# A nanobody against a Streptomyces SUKH-4 immunity protein

A tryptophan sits on one of the target's helices, with a methionine a turn away and acidic side chains close by. This mixed hydrophobic and charged surface belongs to a SUKH-4 family immunity protein from Streptomyces, possibly a single domain of it. All structures and outcomes here are computed, not measured.

Target sequence: MDSASGRNLIRFGIFGLGSSMYFDEASREVLYGRNPQDVELVNTSLSAFTQCVVRLGEIFPFYDEEADVDEWEAGAQGVEDVIREVDLDAYREGAYWYEFRWDVSMGDFRE

Starting nanobody (VHH): QVQLVESGGGSVQAGGSLRLSCAASGRTSSIKKMAWFRQAPGKERENVAVINTKAGKTYYAESVKGRFTISRDNAKNTVYLQMNSLKPEDTAVYYCAADTGVGGGFSRPETYDYWGQGTQVTVSS

Here is the predicted structure of the unmutated complex.
């Protein structure tokens, strides 16, 4: 249990170079970041996080290998639509899914 | 293996314009996105604008939307920041950054592998 930010954060996933997924016991939010003092919102609840992951898995791959830039943007919009439908409050500048959508629009999430 | 050199900074009156340049050299074909950040005295470094080097997709911080434009010259491996309608609040050291990785977002400085040394922009009222 990580409480360095004054919050009771439970780390439940490790990503890339030192990034982790956290669960805040008090707020019930899912967070992402390099350490408990420097986290950003992923979802407003674990249930919403799970639904986002499941729903995105249903539309993955977001585009095929032959996709052009317009298809990359369509895939990214599909991601945004899922997140906004499932957990509107989680989709905002500075939050995890907002920047994920931008990454999808760059064509790096092919089959 | 990427070097970034900023230029074009200086002093200007409020309402004026400046154009910053960031020349990339070295293994430039590996660059996925380039960005401008800025840091004012006593503040944390913040993202200003980002451009995807493949699709040309751009992002702007809310504080600069409609006033700043990021663009890229593919032939010269150079990224520009056209800054119009400058305000005293825009005074900062401006940094060019480049990322060769996949994913990780764009707004946090930690996602960028390469940085220039910065160029001072001063906007006087």
């Amino acid at each position: 249990m990580d409480s360095a930010s004054g919050r009771n954060l439970i780390r439940f996933g490790i990503f890339g170079l030192g990034s982790s997924m956290y669960f805040d016991e008090a707020s019930r939010e899912v967070l992402y970041g390099r350490n408990p003092q420097d986290v950003e919102l992923v979802n407003t609840s674990l249930s919403a996080f799970t639904q986002c992951v499941v729903r995105l898995g249903e539309i993955f791959p977001f585009y095929d290998e032959e996709a052009d830039v317009d298809e990359w943007e369509a895939g990214a919009q599909g991601v945004e639509d899922v997140i906004r439908e499932v957990d509107l409050d989680a989709y905002r500048e500075g939050a995890y899914w907002y920047e994920f959508r931008w990454d999808v629009s760059m064509g790096d999430f092919r089959e | 293996q990427v070097q970034l050199v900023e230029s074009g900074g200086g002093s200007v009156q409020a309402g004026g314009s400046l154009r910053l340049s960031c020349a990339a050299s070295g293994r430039t074909s590996s660059i996925k996105k380039m960005a401008w950040f800025r840091q004012a005295p006593g503040k944390e470094r913040e993202n200003v604008a980002v451009i995807n080097t493949k699709a040309g997709k751009t992002y702007y911080a809310e504080s600069v939307k409609g006033r700043f434009t990021i663009s890229r010259d593919n032939a010269k491996n150079t990224v520009y920041l056209q800054m119009n309608s400058l305000k005293p609040e825009d005074t900062a050291v401006y940094y060019c950054a480049a990322d060769t990785g996949v994913g990780g977002g764009f707004s946090r400085p930690e996602t960028y592998d390469y940085w220039g040394q910065g160029t001072q922009v001063t906007v006087s009222s």

Numbering runs sequentially along each chain and follows no antibody scheme. The tryptophan is target W102 and the methionine is M106. Every replacement is made in the binder, and each variant is built on and compared with the best design so far, called the template.

## G103K and R108K

In CDR3, binder G103 grazes target D103, while R108 forms salt bridges with target D38 and E40. The predicted binding outlook is negative. The variant has no reliable pose, so its contacts cannot be read. Lysine may substitute poorly for arginine's broad guanidinium group, or position 103 may lack room.

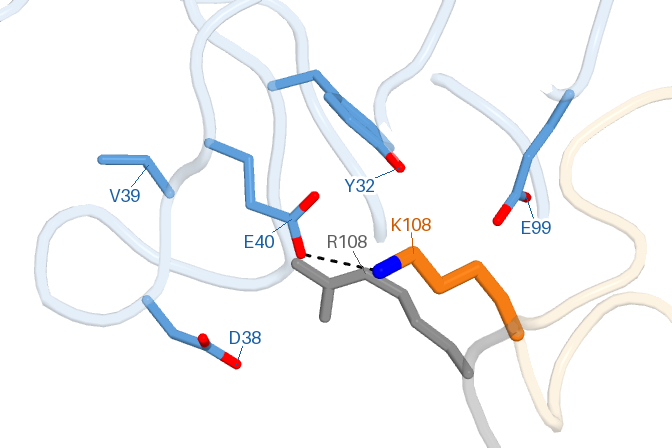
R108K near target D38, E40 and E99, with the old side chain gray, the new one orange and target residues blue. Dashes in these pictures mark polar contacts in a single prediction; a bond that most other predictions lack is treated as absent in the text.

## G103F and S107N

Binder G103, with its slight touch on target D103, changes alongside S107, which hydrogen-bonds to target E99 through backbone and side chain. This binder is predicted to bind more weakly than the template. Again its placement is uncertain. Both replacements add bulk to CDR3, and either could disturb its fit.

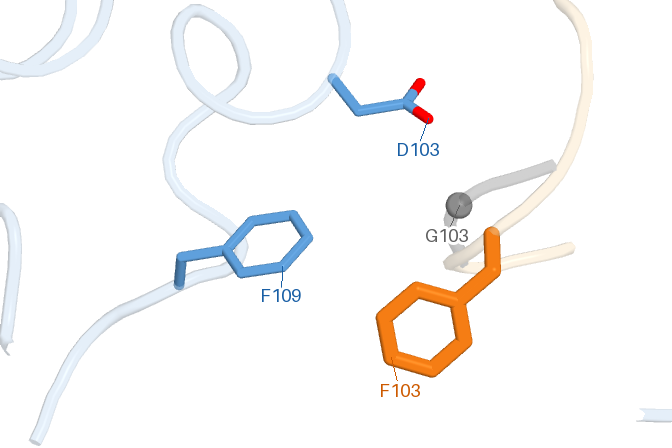
G103F near target D103 and F109, with the variant laid onto the template's pose.

## V102D and E110Y

Binder V102 packs against target D108. Binder E110 lies against target R34 but also close to the like-charged D38. With these replacements, the complex is expected to form more readily, and the variant becomes the template.

Y110 rests on target G33 and R34 and hydrogen-bonds to E40, while binder D102 makes no lasting contact. Binder Y59 leaves target Y98, and binder K65 loses its salt bridge to target E93. Trading a repelled carboxylate for an aromatic ring plausibly helps, though neither replacement is tested alone.

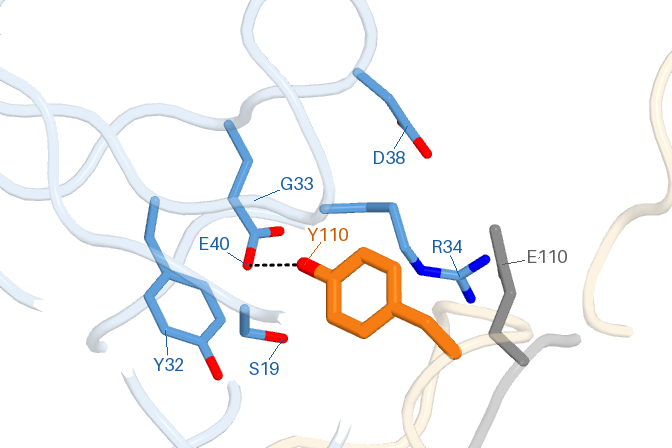
E110Y beside target G33, R34, D38 and E40.

## N52G and R108E

Binder N52 in CDR2 leans on target M106, and binder R108 pairs with target E40. The modelled interaction is weakened, and no dependable pose emerges. Putting a negative charge opposite E40 is a likely cause, but removing the N52 side chain may also matter.

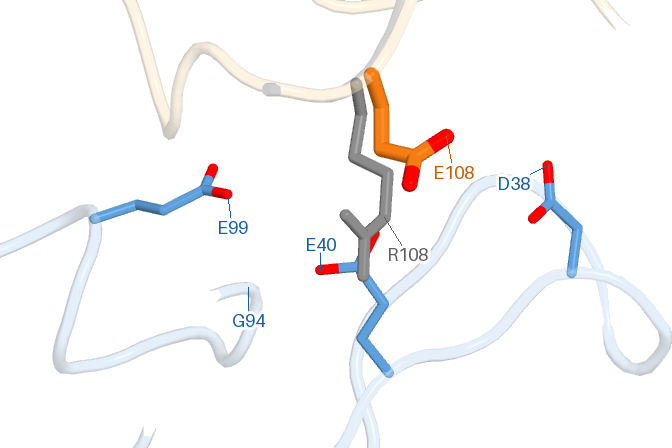
R108E near target D38, E40 and E99.

## K33R

Binder K33 in CDR1 packs against target W102 and forms a salt bridge with D103. After the replacement, the binder shows a predicted loss in affinity.

R33 keeps the salt bridge but not the tryptophan contact. Binder G105 loses its backbone hydrogen bond to target D103, binder F106 leaves target Y98, and binder K57 moves from target S105 to M106. The larger charged group seems to unsettle its neighbors.

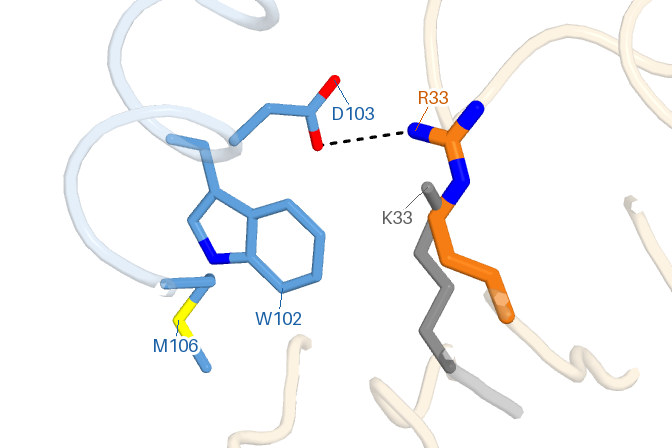
K33R among target W102, D103 and M106.

## K57A and F106V

Binder K57 forms a salt bridge with target E73 and touches S105. Binder F106 packs against target Y98, E99 and W102, with a backbone hydrogen bond to E99. The pair gives a binder predicted to be far tighter, and it becomes the template.

The pose shifts. A57 meets target W72, while V106 packs against target W102 and M106 and makes backbone hydrogen bonds to E99 and D103. Binder K33 and V50 move from target W102 to M106, binder N52 leaves M106, and K33 gains a salt bridge to target D108. Smaller side chains may let the nanobody seat better on the helices, but the credit belongs to the pair.

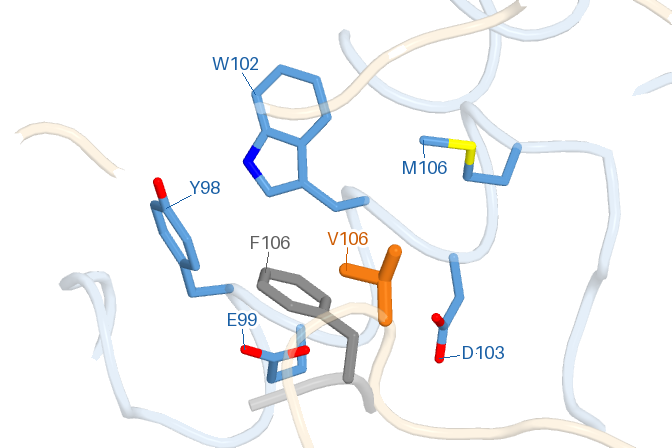
F106V against target E99, W102, D103 and M106.

## A55G and A57K

Binder A55 and A57 both rest on target W72. The computed binding outlook is unfavorable.

G55 only brushes target V69 and W72. K57 regains the E73 salt bridge and lies along target W72, S105 and M106. However, binder K33 gives up target M106 and D108 for D103, and binder K54 approaches the like-charged target R110. The restored salt bridge apparently does not offset this rearrangement and the missing methyl group at position 55.

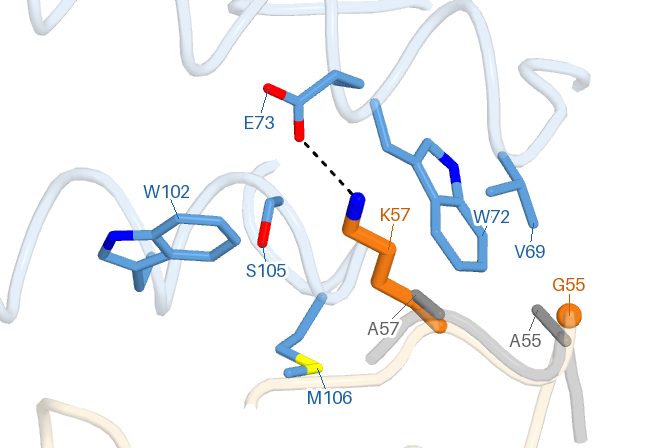
A55G and A57K near target V69, W72, E73 and M106.

## T58L and S107D

Binder T58 makes only glancing contact with target W102 and M106, while binder S107 hydrogen-bonds to target E99. This variant is predicted to bind far more weakly, and it finds no convincing pose. Aspartate would put a carboxylate against E99 in place of a hydrogen-bond donor, a plausible penalty, although the leucine's share is unknown.

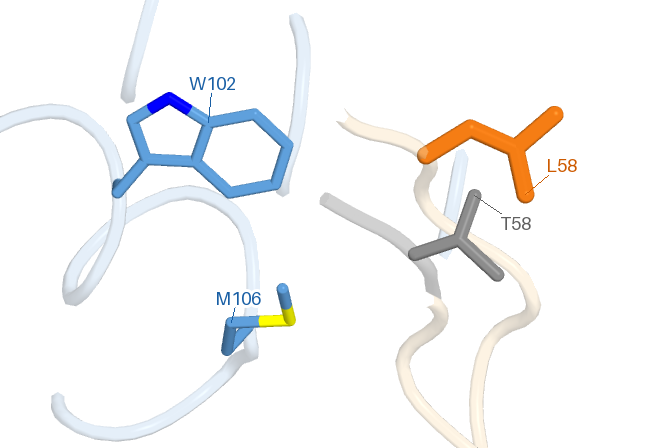
T58L beside target W102 and M106.

## G105H

Binder G105 makes a backbone hydrogen bond to target D103. With histidine here, the complex is expected to form less readily.

H105 touches target E99 and hydrogen-bonds to D103, but binder V106 and S107 lose their backbone hydrogen bonds to E99. The added side chain seems to displace the neighboring backbone.

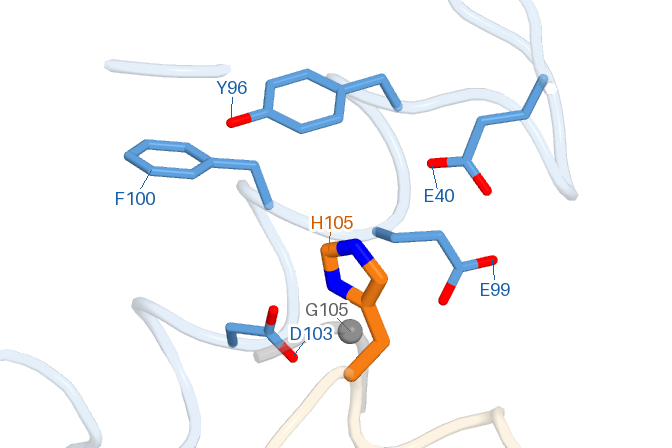
G105H near target Y96, E99 and D103.

## D99Q

Binder D99 in CDR3 has no persistent contact with the target. The predicted interaction is strengthened, and this variant becomes the template.

Q99 also stays clear of the target. Binder Y59 gains a hydrogen bond to target E93, and binder D102 settles against target D108 despite their like charges. Binder V106 loses its contacts with target D103 and M106. These changes do not clearly explain the gain, which may reflect a reshaped loop or less negative charge near an acidic surface.

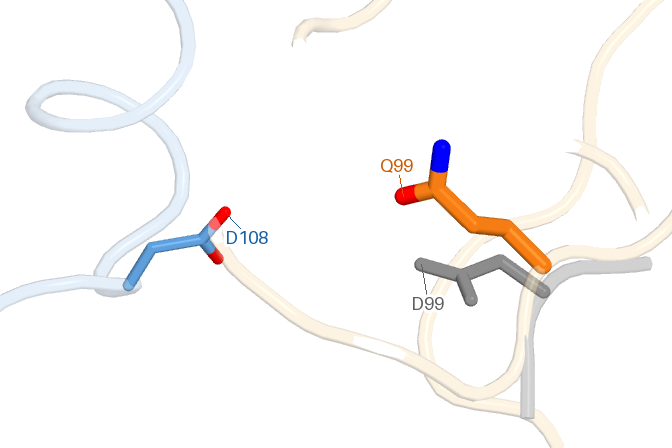
D99Q, with target D108 drawn.

## G105Y

Binder G105, still bonded through its backbone to target D103, now becomes tyrosine. A large loss in affinity is predicted.

Y105 keeps that bond, packs against target Y32 and Y96, and hydrogen-bonds to Y96. Binder A57, E62 and V106 also gain contacts, yet binder Y59 loses its hydrogen bonds to target E93 and Y98. As with histidine, fitting a ring here appears to cost interactions elsewhere.

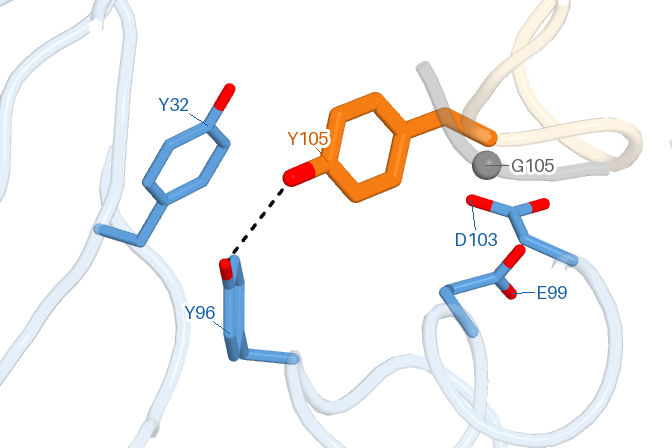
G105Y among target Y32, Y96, E99 and D103.

## R108P and Y110F

Binder R108 lies along target Y32 and E99 and forms a salt bridge with E40. Binder Y110 packs against target R34. The variant is computed to be a looser binder than the template.

F110 retains the R34 contact, but P108 touches only target E99, and the bond from binder Y59 to target E93 disappears. Losing the arginine's charge and reach is the likelier cause, though the tyrosine hydroxyl goes too.

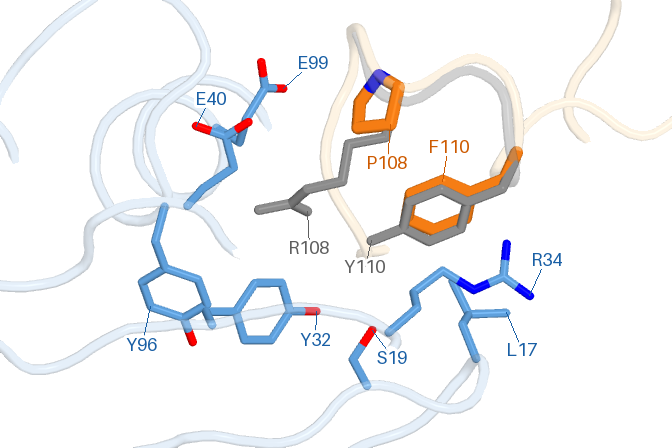
R108P and Y110F near target Y32, R34, E40 and E99.

## A57K and D102I

Binder A57 rests on target W72, and binder D102 sits against the like-charged target D108. The predicted binding outlook is about neutral, so the template stays.

K57 exchanges W72 for an E73 salt bridge and contact with target S105 and M106. I102 packs against D108 without the repulsion. The effects may be small or may cancel. Either way, lysine at position 57 is tolerated in this combination.

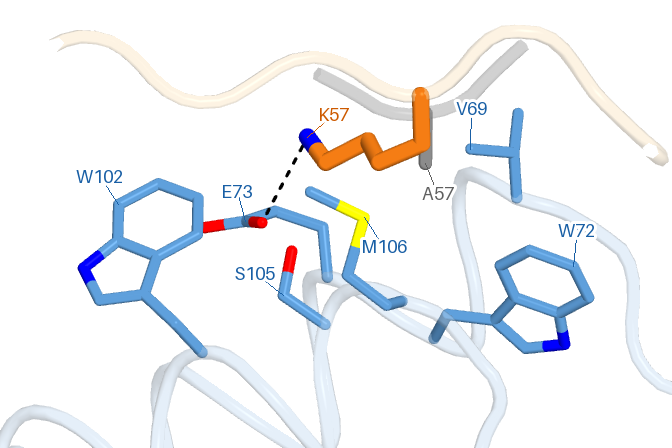
A57K near target W72, E73, S105 and M106.

## K33N

Binder K33 packs against target M106 and forms a salt bridge with D108. With asparagine, the binder is expected to bind more weakly.

N33 hardly reaches M106. Binder K32 takes over the D108 salt bridge, but hydrogen bonds from binder Y59 to target E93 and from binder V106 to target E99 are lost. Taken with K33R, this suggests that lysine's particular length and shape matter, beyond its charge.

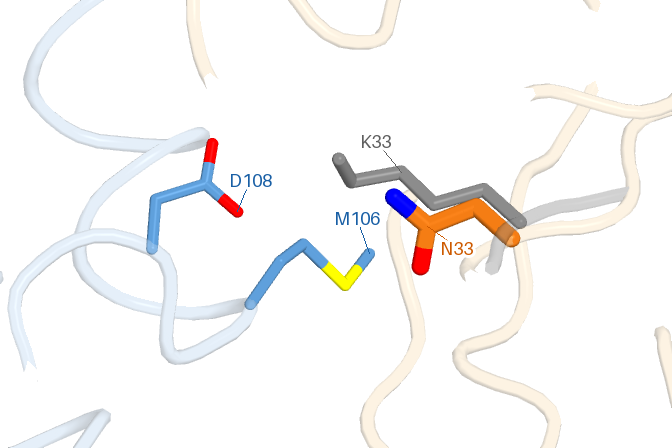
K33N beside target M106 and D108.

## S107V

Binder S107 holds target E99 through both its backbone and its hydroxyl. With valine, the complex is predicted to form far less readily.

V107 keeps the backbone bond but cannot make the side-chain one. Binder R108 gains a backbone bond to E99 while leaving target Y32, and binder Y59 loses target E93. This lone replacement points to the small hydroxyl as an anchor, consistent with the earlier variants containing N107 or D107.

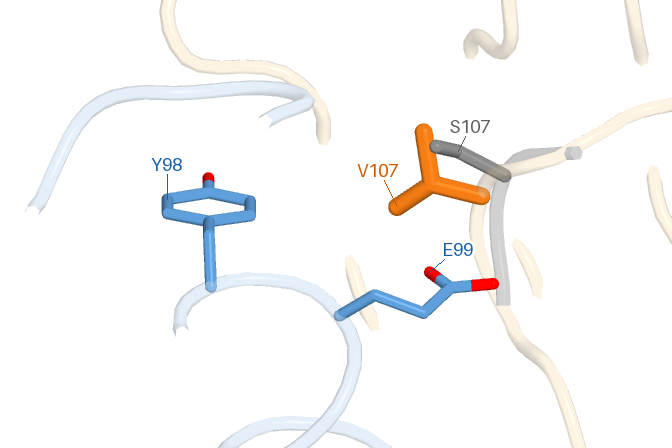
S107V next to target Y98 and E99.

## V50M and D102M

Binder V50 packs against target M106, and binder D102 against target D108. The modelled interaction is greatly weakened.

M50 still touches M106, but M102 has no stable contact. Binder Y59 loses its bond to target E93, and binder T111 leaves target L17. A longer side chain at position 50 may push the partners apart, though the replacements cannot be separated.

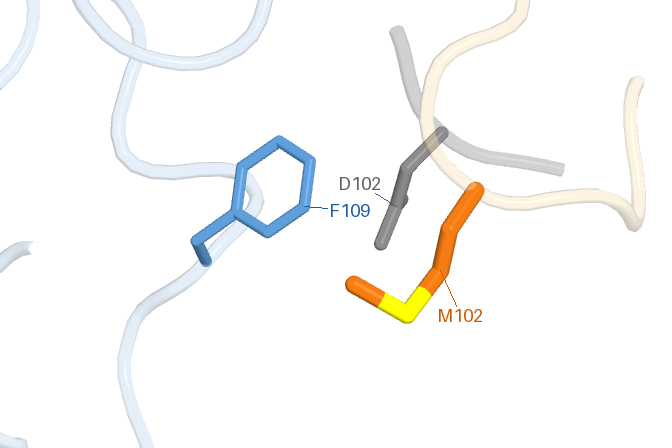
D102M near target F109, with the template laid onto the variant's pose.

## The best design and what the target favors

The best design carries K57A, D99Q, V102D, F106V and E110Y. It is predicted to bind far better than the starting nanobody, with a confidently modelled interface.

Final sequence: QVQLVESGGGSVQAGGSLRLSCAASGRTSSIKKMAWFRQAPGKERENVAVINTKAGATYYAESVKGRFTISRDNAKNTVYLQMNSLKPEDTAVYYCAAQTGDGGGVSRPYTYDYWGQGTQVTVSS

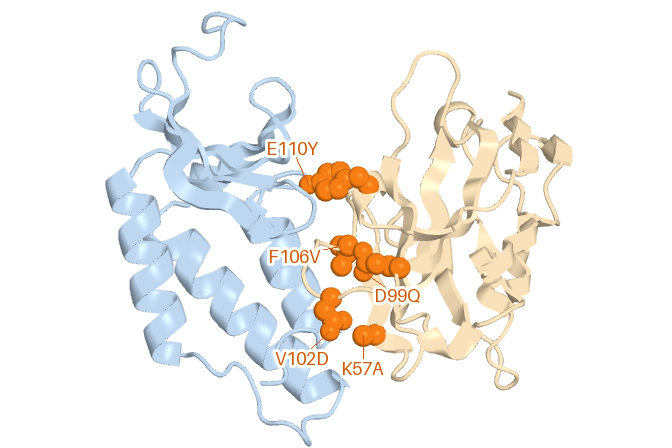
The whole final complex, with the target pale blue, the binder pale orange and side chains that differ from the start as orange spheres.

The predictions favor compact hydrophobic side chains against the target's helices: binder V106 on target W102, binder V50 on target M106, and binder A55 and A57 on target W72. Binder Y59 covers target Y98 and W102. Its hydrogen bond to target E93 disappears in several weaker variants.

The acidic surroundings favor precisely placed donors and positive charges. Binder K33 reaches across target M106 to D108, binder S107 offers its hydroxyl to target E99, and binder R108 pairs with target E40. Glycines at binder positions 103 and 105 let the CDR3 backbone hydrogen-bond to target D108 and D103, respectively. At the edge, an aromatic ring at binder position 110 suits target R34, and neutral glutamine is preferred to aspartate at binder position 99.

The predictions disfavor rings at binder position 105, arginine or asparagine at 33, and valine at 107. On the weaker evidence of paired replacements, they also argue against bulk at 50 or 103, other substitutes for S107, and replacing R108. An added contact is not enough if it displaces the hydrogen bonds that already position the nanobody.